A glutamate on one of the target's helices is the landmark of this site: the starting nanobody gathers its CDR2 loop around it, while CDR1 and CDR3 lie over a largely nonpolar patch nearby. The target is a bacterial DUF433 domain-containing protein.

Target: MSNTPNSEPLSRLRELVTSDPEIMRGTPVFKGTRIPVDLVADMLAQGATAQEILEGYPPLSEEMISLAPLHTLVLPMQRNPNRPDPRPALP

Starting nanobody: QVQLVESGGGLVQPRGSLRLSCAASGFIDRILLMSWYRQAPGKEREMVSTIFSLKGSTNYSDSVKGRFTISRDNAKNTVYLHMNSLKPEDTAVYYCNALLVGSNPWGQGTQVTVSS

Predicted complex (target, then binder):
């Protein structure tokens, strides 16, 4: 159960995120910070660059910022299991 | 809306080398990272290597460290996997994957076969 590859993007995101009922009512935040994962994903979706976010939120790493959109993408797929999965693409 | 096309696979002898390419096209603005995955028959798809767009940081699975190198040519929106010291265990279909803000597309895959 603990053998998920640390470098795999989704697995790595899960390692970087924590939900603690005593921190922002269990809002998923990046470990070692109080910065919500969804805040970062929303800033990227609104057009902020990863560099701008890195400069504005010094506790975040490149990895945290770059992986944040997976959190948003996973939630919609879990809610709508019929959403297209491009793997593997058909001719 | 983003299309990924892998190329460069083939049949190679053990300890040989190959270079895979993954060309991205379409609305490719703001790719955050690109990864190579592989899937051998009867096994789950596994990550091979990732390259991040912001600083160009790279990650590798333990099974390929020291043998494979991921690199990127930003002008061509292309990521490469330089595979050296190939082993029969590297035989798989190799897939390219990209993470964008709103999507996480996959390519169709390219077969790599290392003869034993």
């Amino acid at each position: 159960m603990s053998n998920t590859p640390n470098s795999e993007p989704l697995s790595r995101l899960r390692e970087l995120v924590t939900s603690d009922p005593e921190i922002m009512r269990g809002t998923p935040v990046f470990k070692g910070t109080r910065i919500p994962v969804d805040l970062v994903a929303d800033m990227l979706a609104q057009g902020a660059t990863a560099q701008e976010i890195l400069e504005g939120y010094p506790p975040l790493s490149e990895e945290m910022i770059s992986l944040a959109p997976l959190h948003t993408l996973v939630l919609p797929m879990q809610r709508n299991p019929n959403r297209p999965d491009p793997r593997p693409a058909l001719p | 809306q983003v299309q990924l096309v892998e190329s460069g696979g083939g049949l190679v002898q053990p300890r040989g080398s190959l270079r895979l390419s993954c060309a991205a096209s379409g609305f490719i603005d703001r790719i955050l990272l690109m990864s190579w995955y592989r899937q051998a028959p009867g096994k789950e798809r596994e990550m091979v290597s990732t390259i991040f767009s912001l600083k160009g940081s790279t990650n590798y699975s333990d099974s390929v460290k020291g043998r494979f190198t991921i690199s990127r040519d930003n002008a061509k929106n292309t990521v490469y996997l330089h595979m050296n010291s190939l082993k029969p265990e590297d035989t798989a279909v190799y897939y390219c994957n990209a993470l964008l803000v709103g999507s996480n597309p996959w390519g169709q895959g390219t077969q790599v076969t290392v003869s034993s």

The glutamate is target E62. Numbering runs sequentially along each chain, with no antibody scheme applied. Every structure and every verdict on binding here comes from computation, not experiment. Each variant mutates the nanobody's parent sequence, meaning the best design so far, and is compared with it.

## Variant 1: L33P, L54P

With L33P in CDR1 and L54P in CDR2, predicted affinity is far lower. Binder L33 only grazes target L67, whereas binder L54 rests against target A50, Q51 and E62. The variant has no reliable pose. Either proline could distort its loop by constraining the backbone.

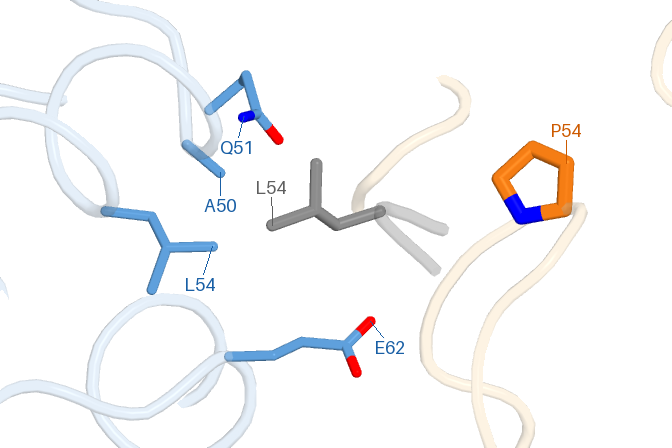
L54P laid onto the parent's pose, with the old side chain gray, the new one orange, and target A50, Q51, L54 and E62 blue. Only one of the repeated predictions is pictured each time, with dashes for its possible hydrogen bonds; the text follows the consensus of the predictions, so the two can differ.

## Variant 2: K55S, N104S

K55S in CDR2 with N104S in CDR3 outperforms the parent sequence in silico, and both are kept. Lysine lay against target E62; serine retains the backbone hydrogen bond and adds one from its hydroxyl. Position 104 gives up faint contact with target L70 and L73. The pose shifts, bringing binder L32 onto target L44 and breaking binder S57's bond to target E62.

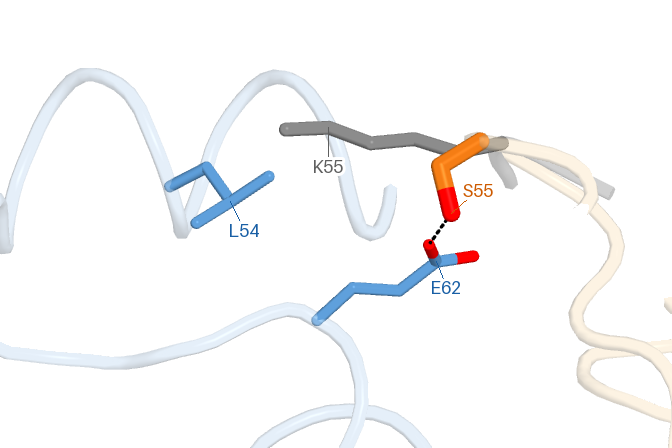
K55S beside target L54 and E62.

## Variant 3: I28T, S55K

Combining I28T with S55K lowers predicted affinity. Position 28, in CDR1, makes no lasting target contact either way, while the returning lysine forfeits the hydroxyl bond to target E62. This suggests that a short hydrogen-bond donor suits the glutamate better than a long, flexible cation, though I28T may contribute.

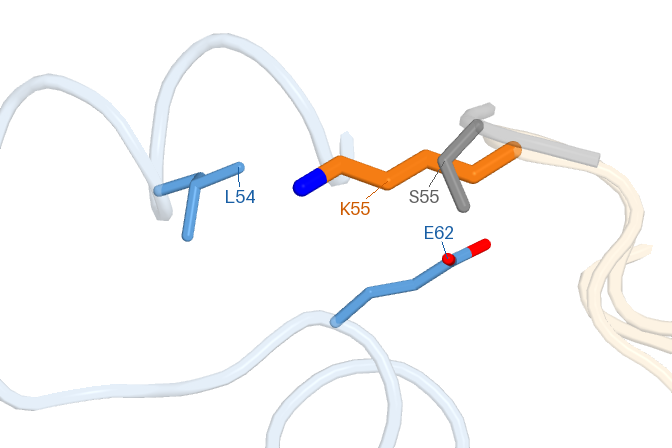
S55K beside target L54 and E62.

## Variant 4: L54F, V101R

L54F with V101R underperforms by a wide margin in silico. Binder L54 normally meets target A50, Q51 and E62, and V101 in CDR3 covers target L44 and A45. No dependable pose emerges. The ring may be too bulky, or arginine ill suited to a nonpolar surface.

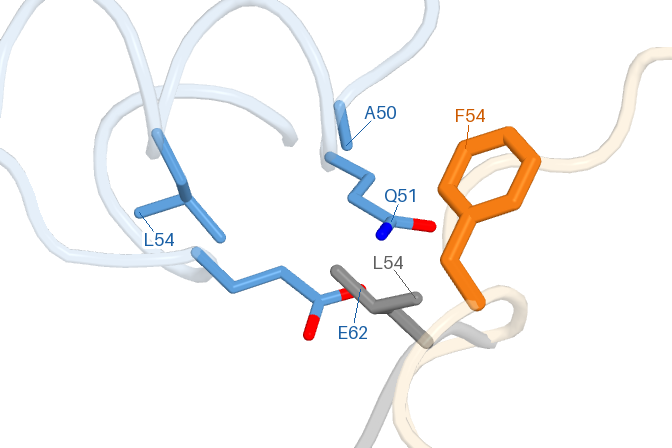
L54F with target A50, Q51, L54 and E62.

## Variant 5: F52S, L54H

Predicted affinity is far lower for F52S with L54H. In the parent, binder F52 spans target E62, E63 and S66, and binder L54 also leans on that glutamate. The variant cannot be placed with confidence, plausibly because CDR2 loses much of its hydrophobic surface.

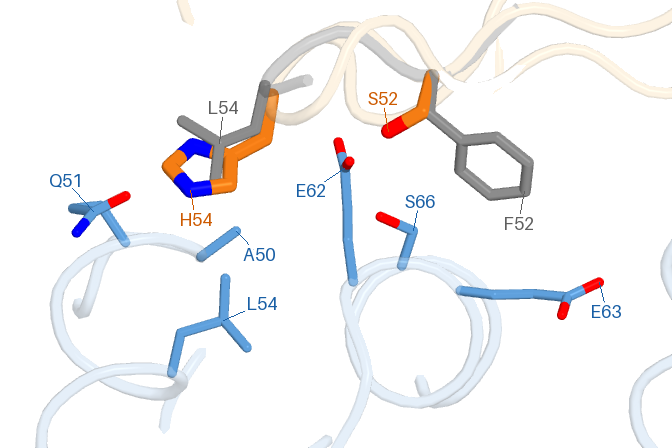
L54H and F52S laid onto the parent's pose, near target Q51, E62, E63 and S66.

## Variant 6: F52Y

F52Y alone raises predicted affinity and joins the parent sequence. The ring keeps target E63 and S66 but trades E62 for L67. Elsewhere, binder N59 gains contact with target S7, and framework W106 with target P91. The new hydroxyl shows no hydrogen bond, so the benefit probably lies in how the ring is seated.

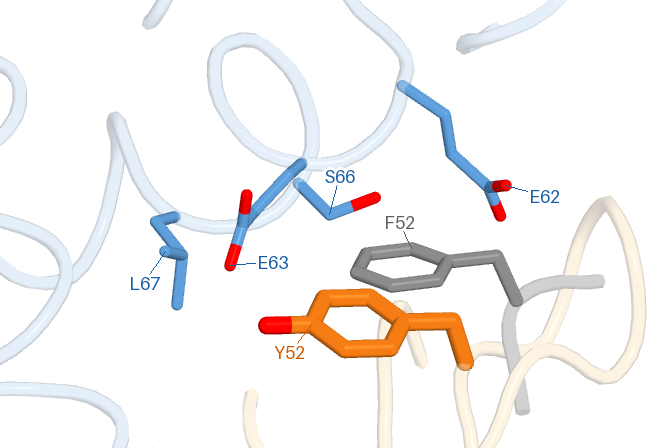
F52Y with target E62, E63, S66 and L67.

## Variant 7: Y52F, S55D

Y52F plus S55D gives much lower predicted affinity. The ring's packing and serine's bonds to target E62 give way to an uncertain pose. This sequence differs from variant 2 only by S55D, which implicates the aspartate, presumably through repulsion between carboxylates.

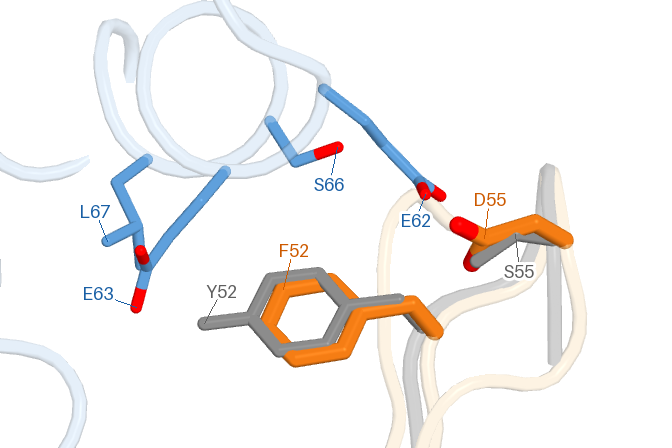
Y52F and S55D laid onto the parent's pose, near target E62, E63, S66 and L67.

## Variant 8: L33R, S55V

Together, L33R and S55V underperform severely in silico. Binder L33 had brushed target P9 and L67, and binder S55 had bonded to target E62; the new contacts cannot be trusted. Arginine brings charge toward nonpolar residues and valine lacks a hydroxyl, so either could be responsible.

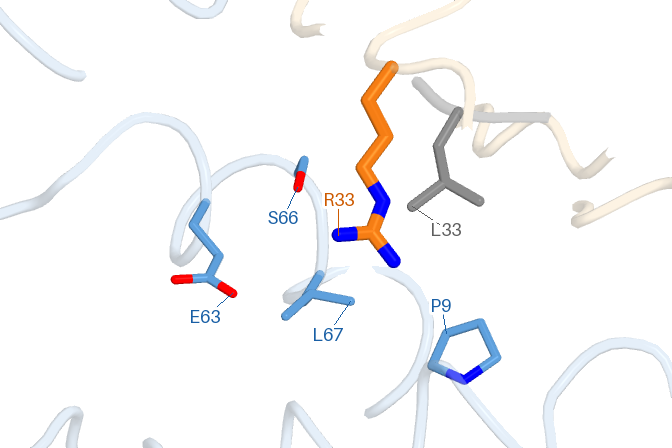
L33R with target P9, E63, S66 and L67.

## Variant 9: T50L, L100P

T50L in CDR2 and L100P in CDR3 leave predicted affinity far lower. Leucine sits against target P9, which threonine only skimmed, and position 100 stays marginal to target P69. However, the pose moves: framework Y37 loses its hydrogen bond and packing with target E8, and binder V101 leaves target L44. Those losses seem to outweigh the local gain.

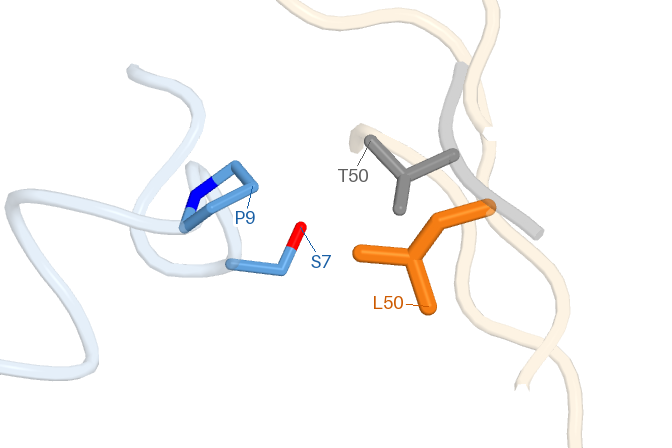
T50L beside target S7 and P9.

## Variant 10: S55E

On its own, S55E greatly underperforms the parent sequence in silico. The backbone bond to target E62 survives, but a negative charge now sits beside that carboxylate in place of a hydrogen-bond donor. Binder W106 also loses target P91. As with aspartate, repulsion is the likely cause.

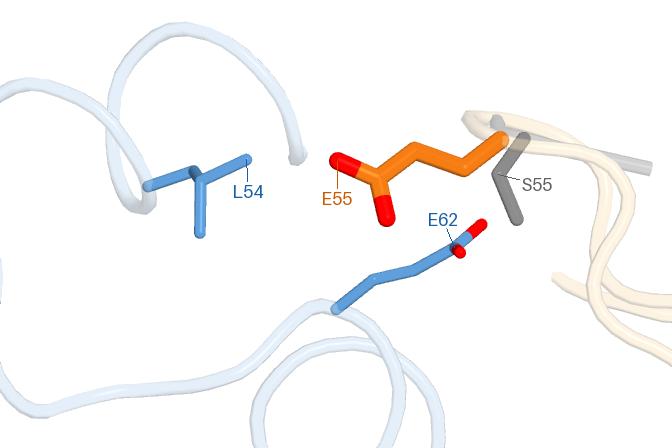
S55E beside target L54 and E62.

## Variant 11: L32F, L33F

Predicted affinity is lower with L32F and L33F in CDR1. Binder F32 keeps leucine's partners, target L44, S66 and P69, while binder F33 presses more fully on target P9 and L67. Meanwhile binder Y52 loses target E63, and binder L54 loses target Q51 and its backbone bond to target E62. Extra bulk in CDR1 may unseat CDR2.

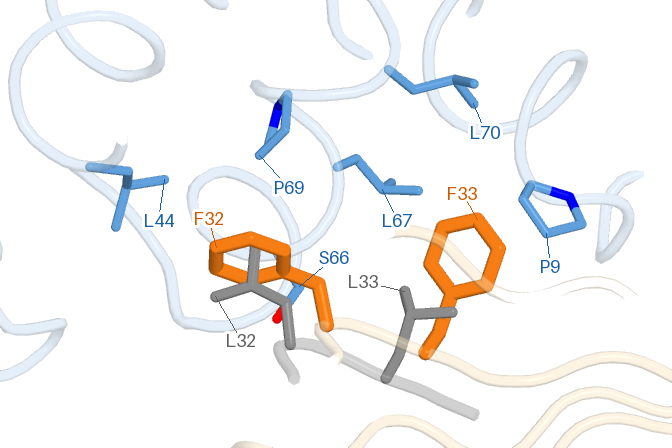
L32F and L33F with target P9, L44, S66, L67 and P69.

## Variant 12: L32T, L99I

The pairing of L32T and L99I underperforms in silico. Threonine bonds to the backbone of target S66 but abandons target L44 and P69. In CDR3, isoleucine keeps target L70 and adds P69. Binder R30 loses its bond to the target L44 backbone, and binder L54 loosens as in variant 11. The new hydrogen bond apparently cannot repay these losses.

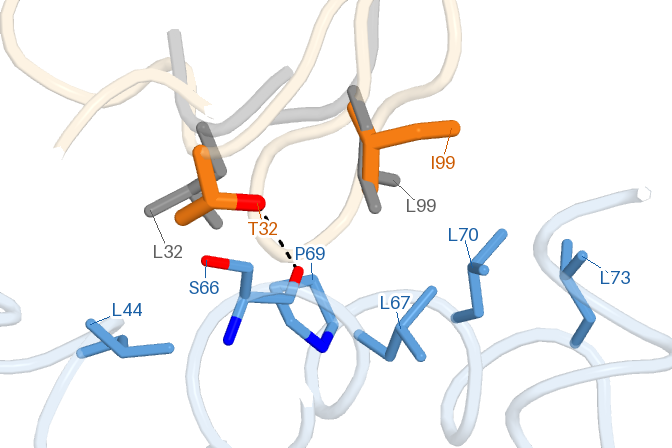
L32T and L99I with target L44, S66, P69 and L70.

## Variant 13: L54V, L100I

L54V with L100I brings predicted affinity down. Valine holds target E62 but no longer reaches target A50 and Q51, suggesting that leucine's length matters. Position 100 merely swaps a glancing contact with target P69 for one with L73, and binder W106 loses target P91.

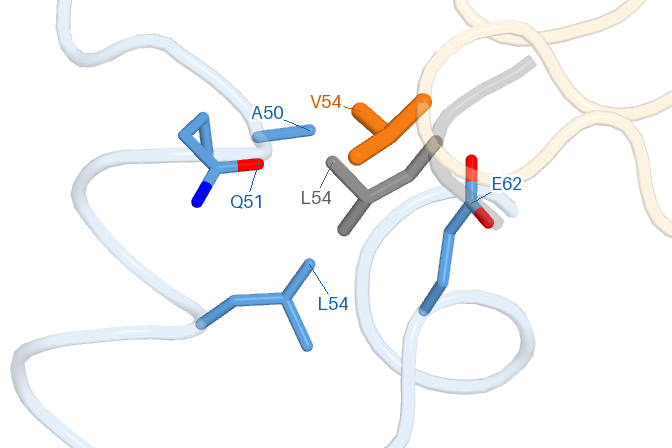
L54V with target A50, Q51, L54 and E62.

## Variant 14: L54R, V101W

For L54R with V101W, predicted affinity is much lower. Large side chains replace the leucine at target A50, Q51 and E62 and the valine at target L44 and A45. No convincing pose results. As in variant 4, crowding is plausible, but the two sites cannot be separated.

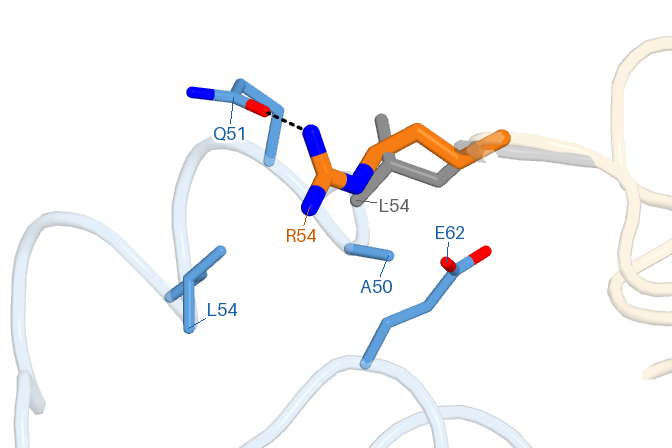
L54R with target A50, Q51, L54 and E62.

## Variant 15: M34I, V101A

M34I with V101A outperforms the parent sequence in silico, and both are carried forward. Position 34 in CDR1 has no persistent target contact before or after, and alanine still covers target L44 and A45. Binder R30 loses its bond to target L44, and binder L54 loses target A50. The contacts do not explain the gain, and neither mutation can be credited alone.

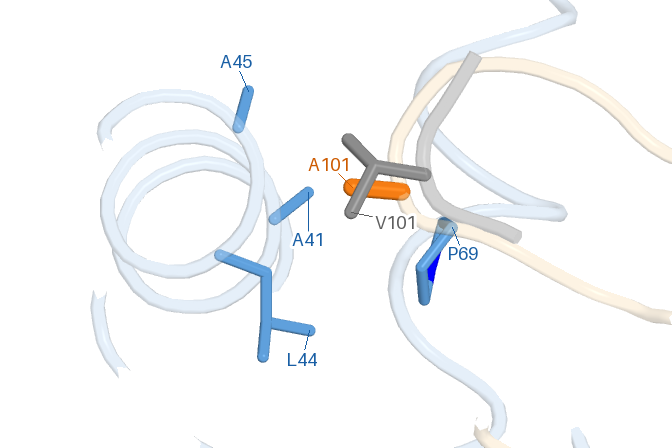
V101A with target A41, L44, A45 and P69.

## Variant 16: S55K, L100Y

S55K alongside L100Y underperforms in silico. Tyrosine only skims target P69 and L73, adding little to leucine's faint contact. Lysine again gives up the hydroxyl bond to target E62, and binder L54 loses its backbone bond there. Binder Y52 and S57 regain contact with the glutamate, seemingly without compensating.

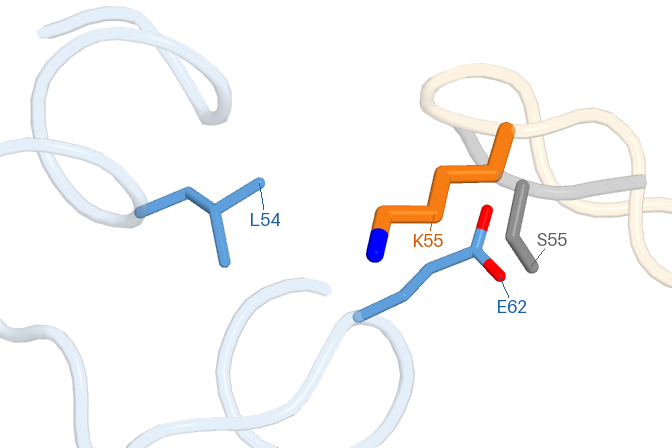
S55K beside target L54 and E62.

## Variant 17: Y52P, S55H

With Y52P and S55H, predicted affinity is far lower. The binder loses both the ring lying on target E63, S66 and L67 and the hydroxyl bonded to target E62, and no reliable pose remains. Proline may also deform CDR2.

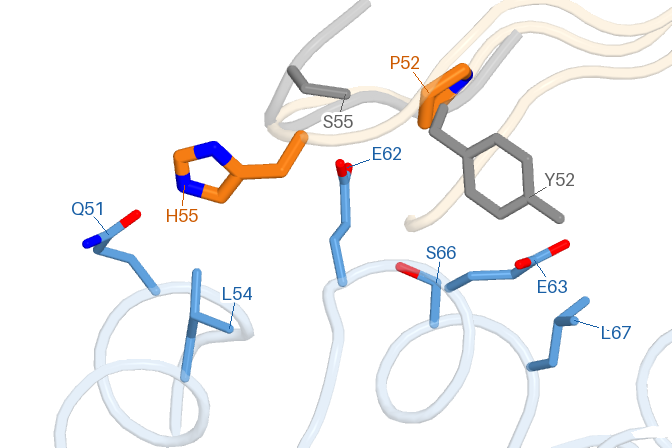
Y52P and S55H laid onto the parent's pose, near target E62, E63, S66 and L67.

## What this target wants

The best design is variant 15, carrying M34I, F52Y, K55S, V101A and N104S, with predicted affinity far higher than at the start.

Final nanobody: QVQLVESGGGLVQPRGSLRLSCAASGFIDRILLISWYRQAPGKEREMVSTIYSLSGSTNYSDSVKGRFTISRDNAKNTVYLHMNSLKPEDTAVYYCNALLAGSSPWGQGTQVTVSS

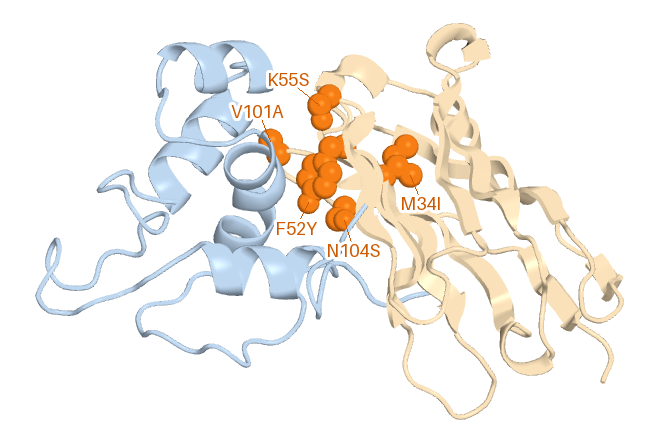
The final complex, with the target pale blue, the binder pale orange, and side chains that differ from the start as orange spheres.

The predictions favor a CDR2 fitted closely around target E62. That means a small, neutral hydrogen-bond donor at binder position 55, leucine at 54 to reach target Q51 while its backbone bonds to the glutamate, and tyrosine at 52 across target E63, S66 and L67.

On the nonpolar patch they favor modest aliphatic side chains: binder L32 on target L44 and P69, binder L99 on target L70, and binder A101 on target L44 and A45. The framework completes the modelled interface, with Y37, M47 and Y60 at target S7 and E8, and Y95 and W106 on the target's tail around L90, although these framework positions were never varied.

Most clearly, the predictions disfavor an acid at binder position 55. On the weaker evidence of paired mutations, they also disfavor lysine there, prolines in the binding loops, any of the tested replacements for binder L54, and bulky or charged side chains at binder positions 32, 33 and 101.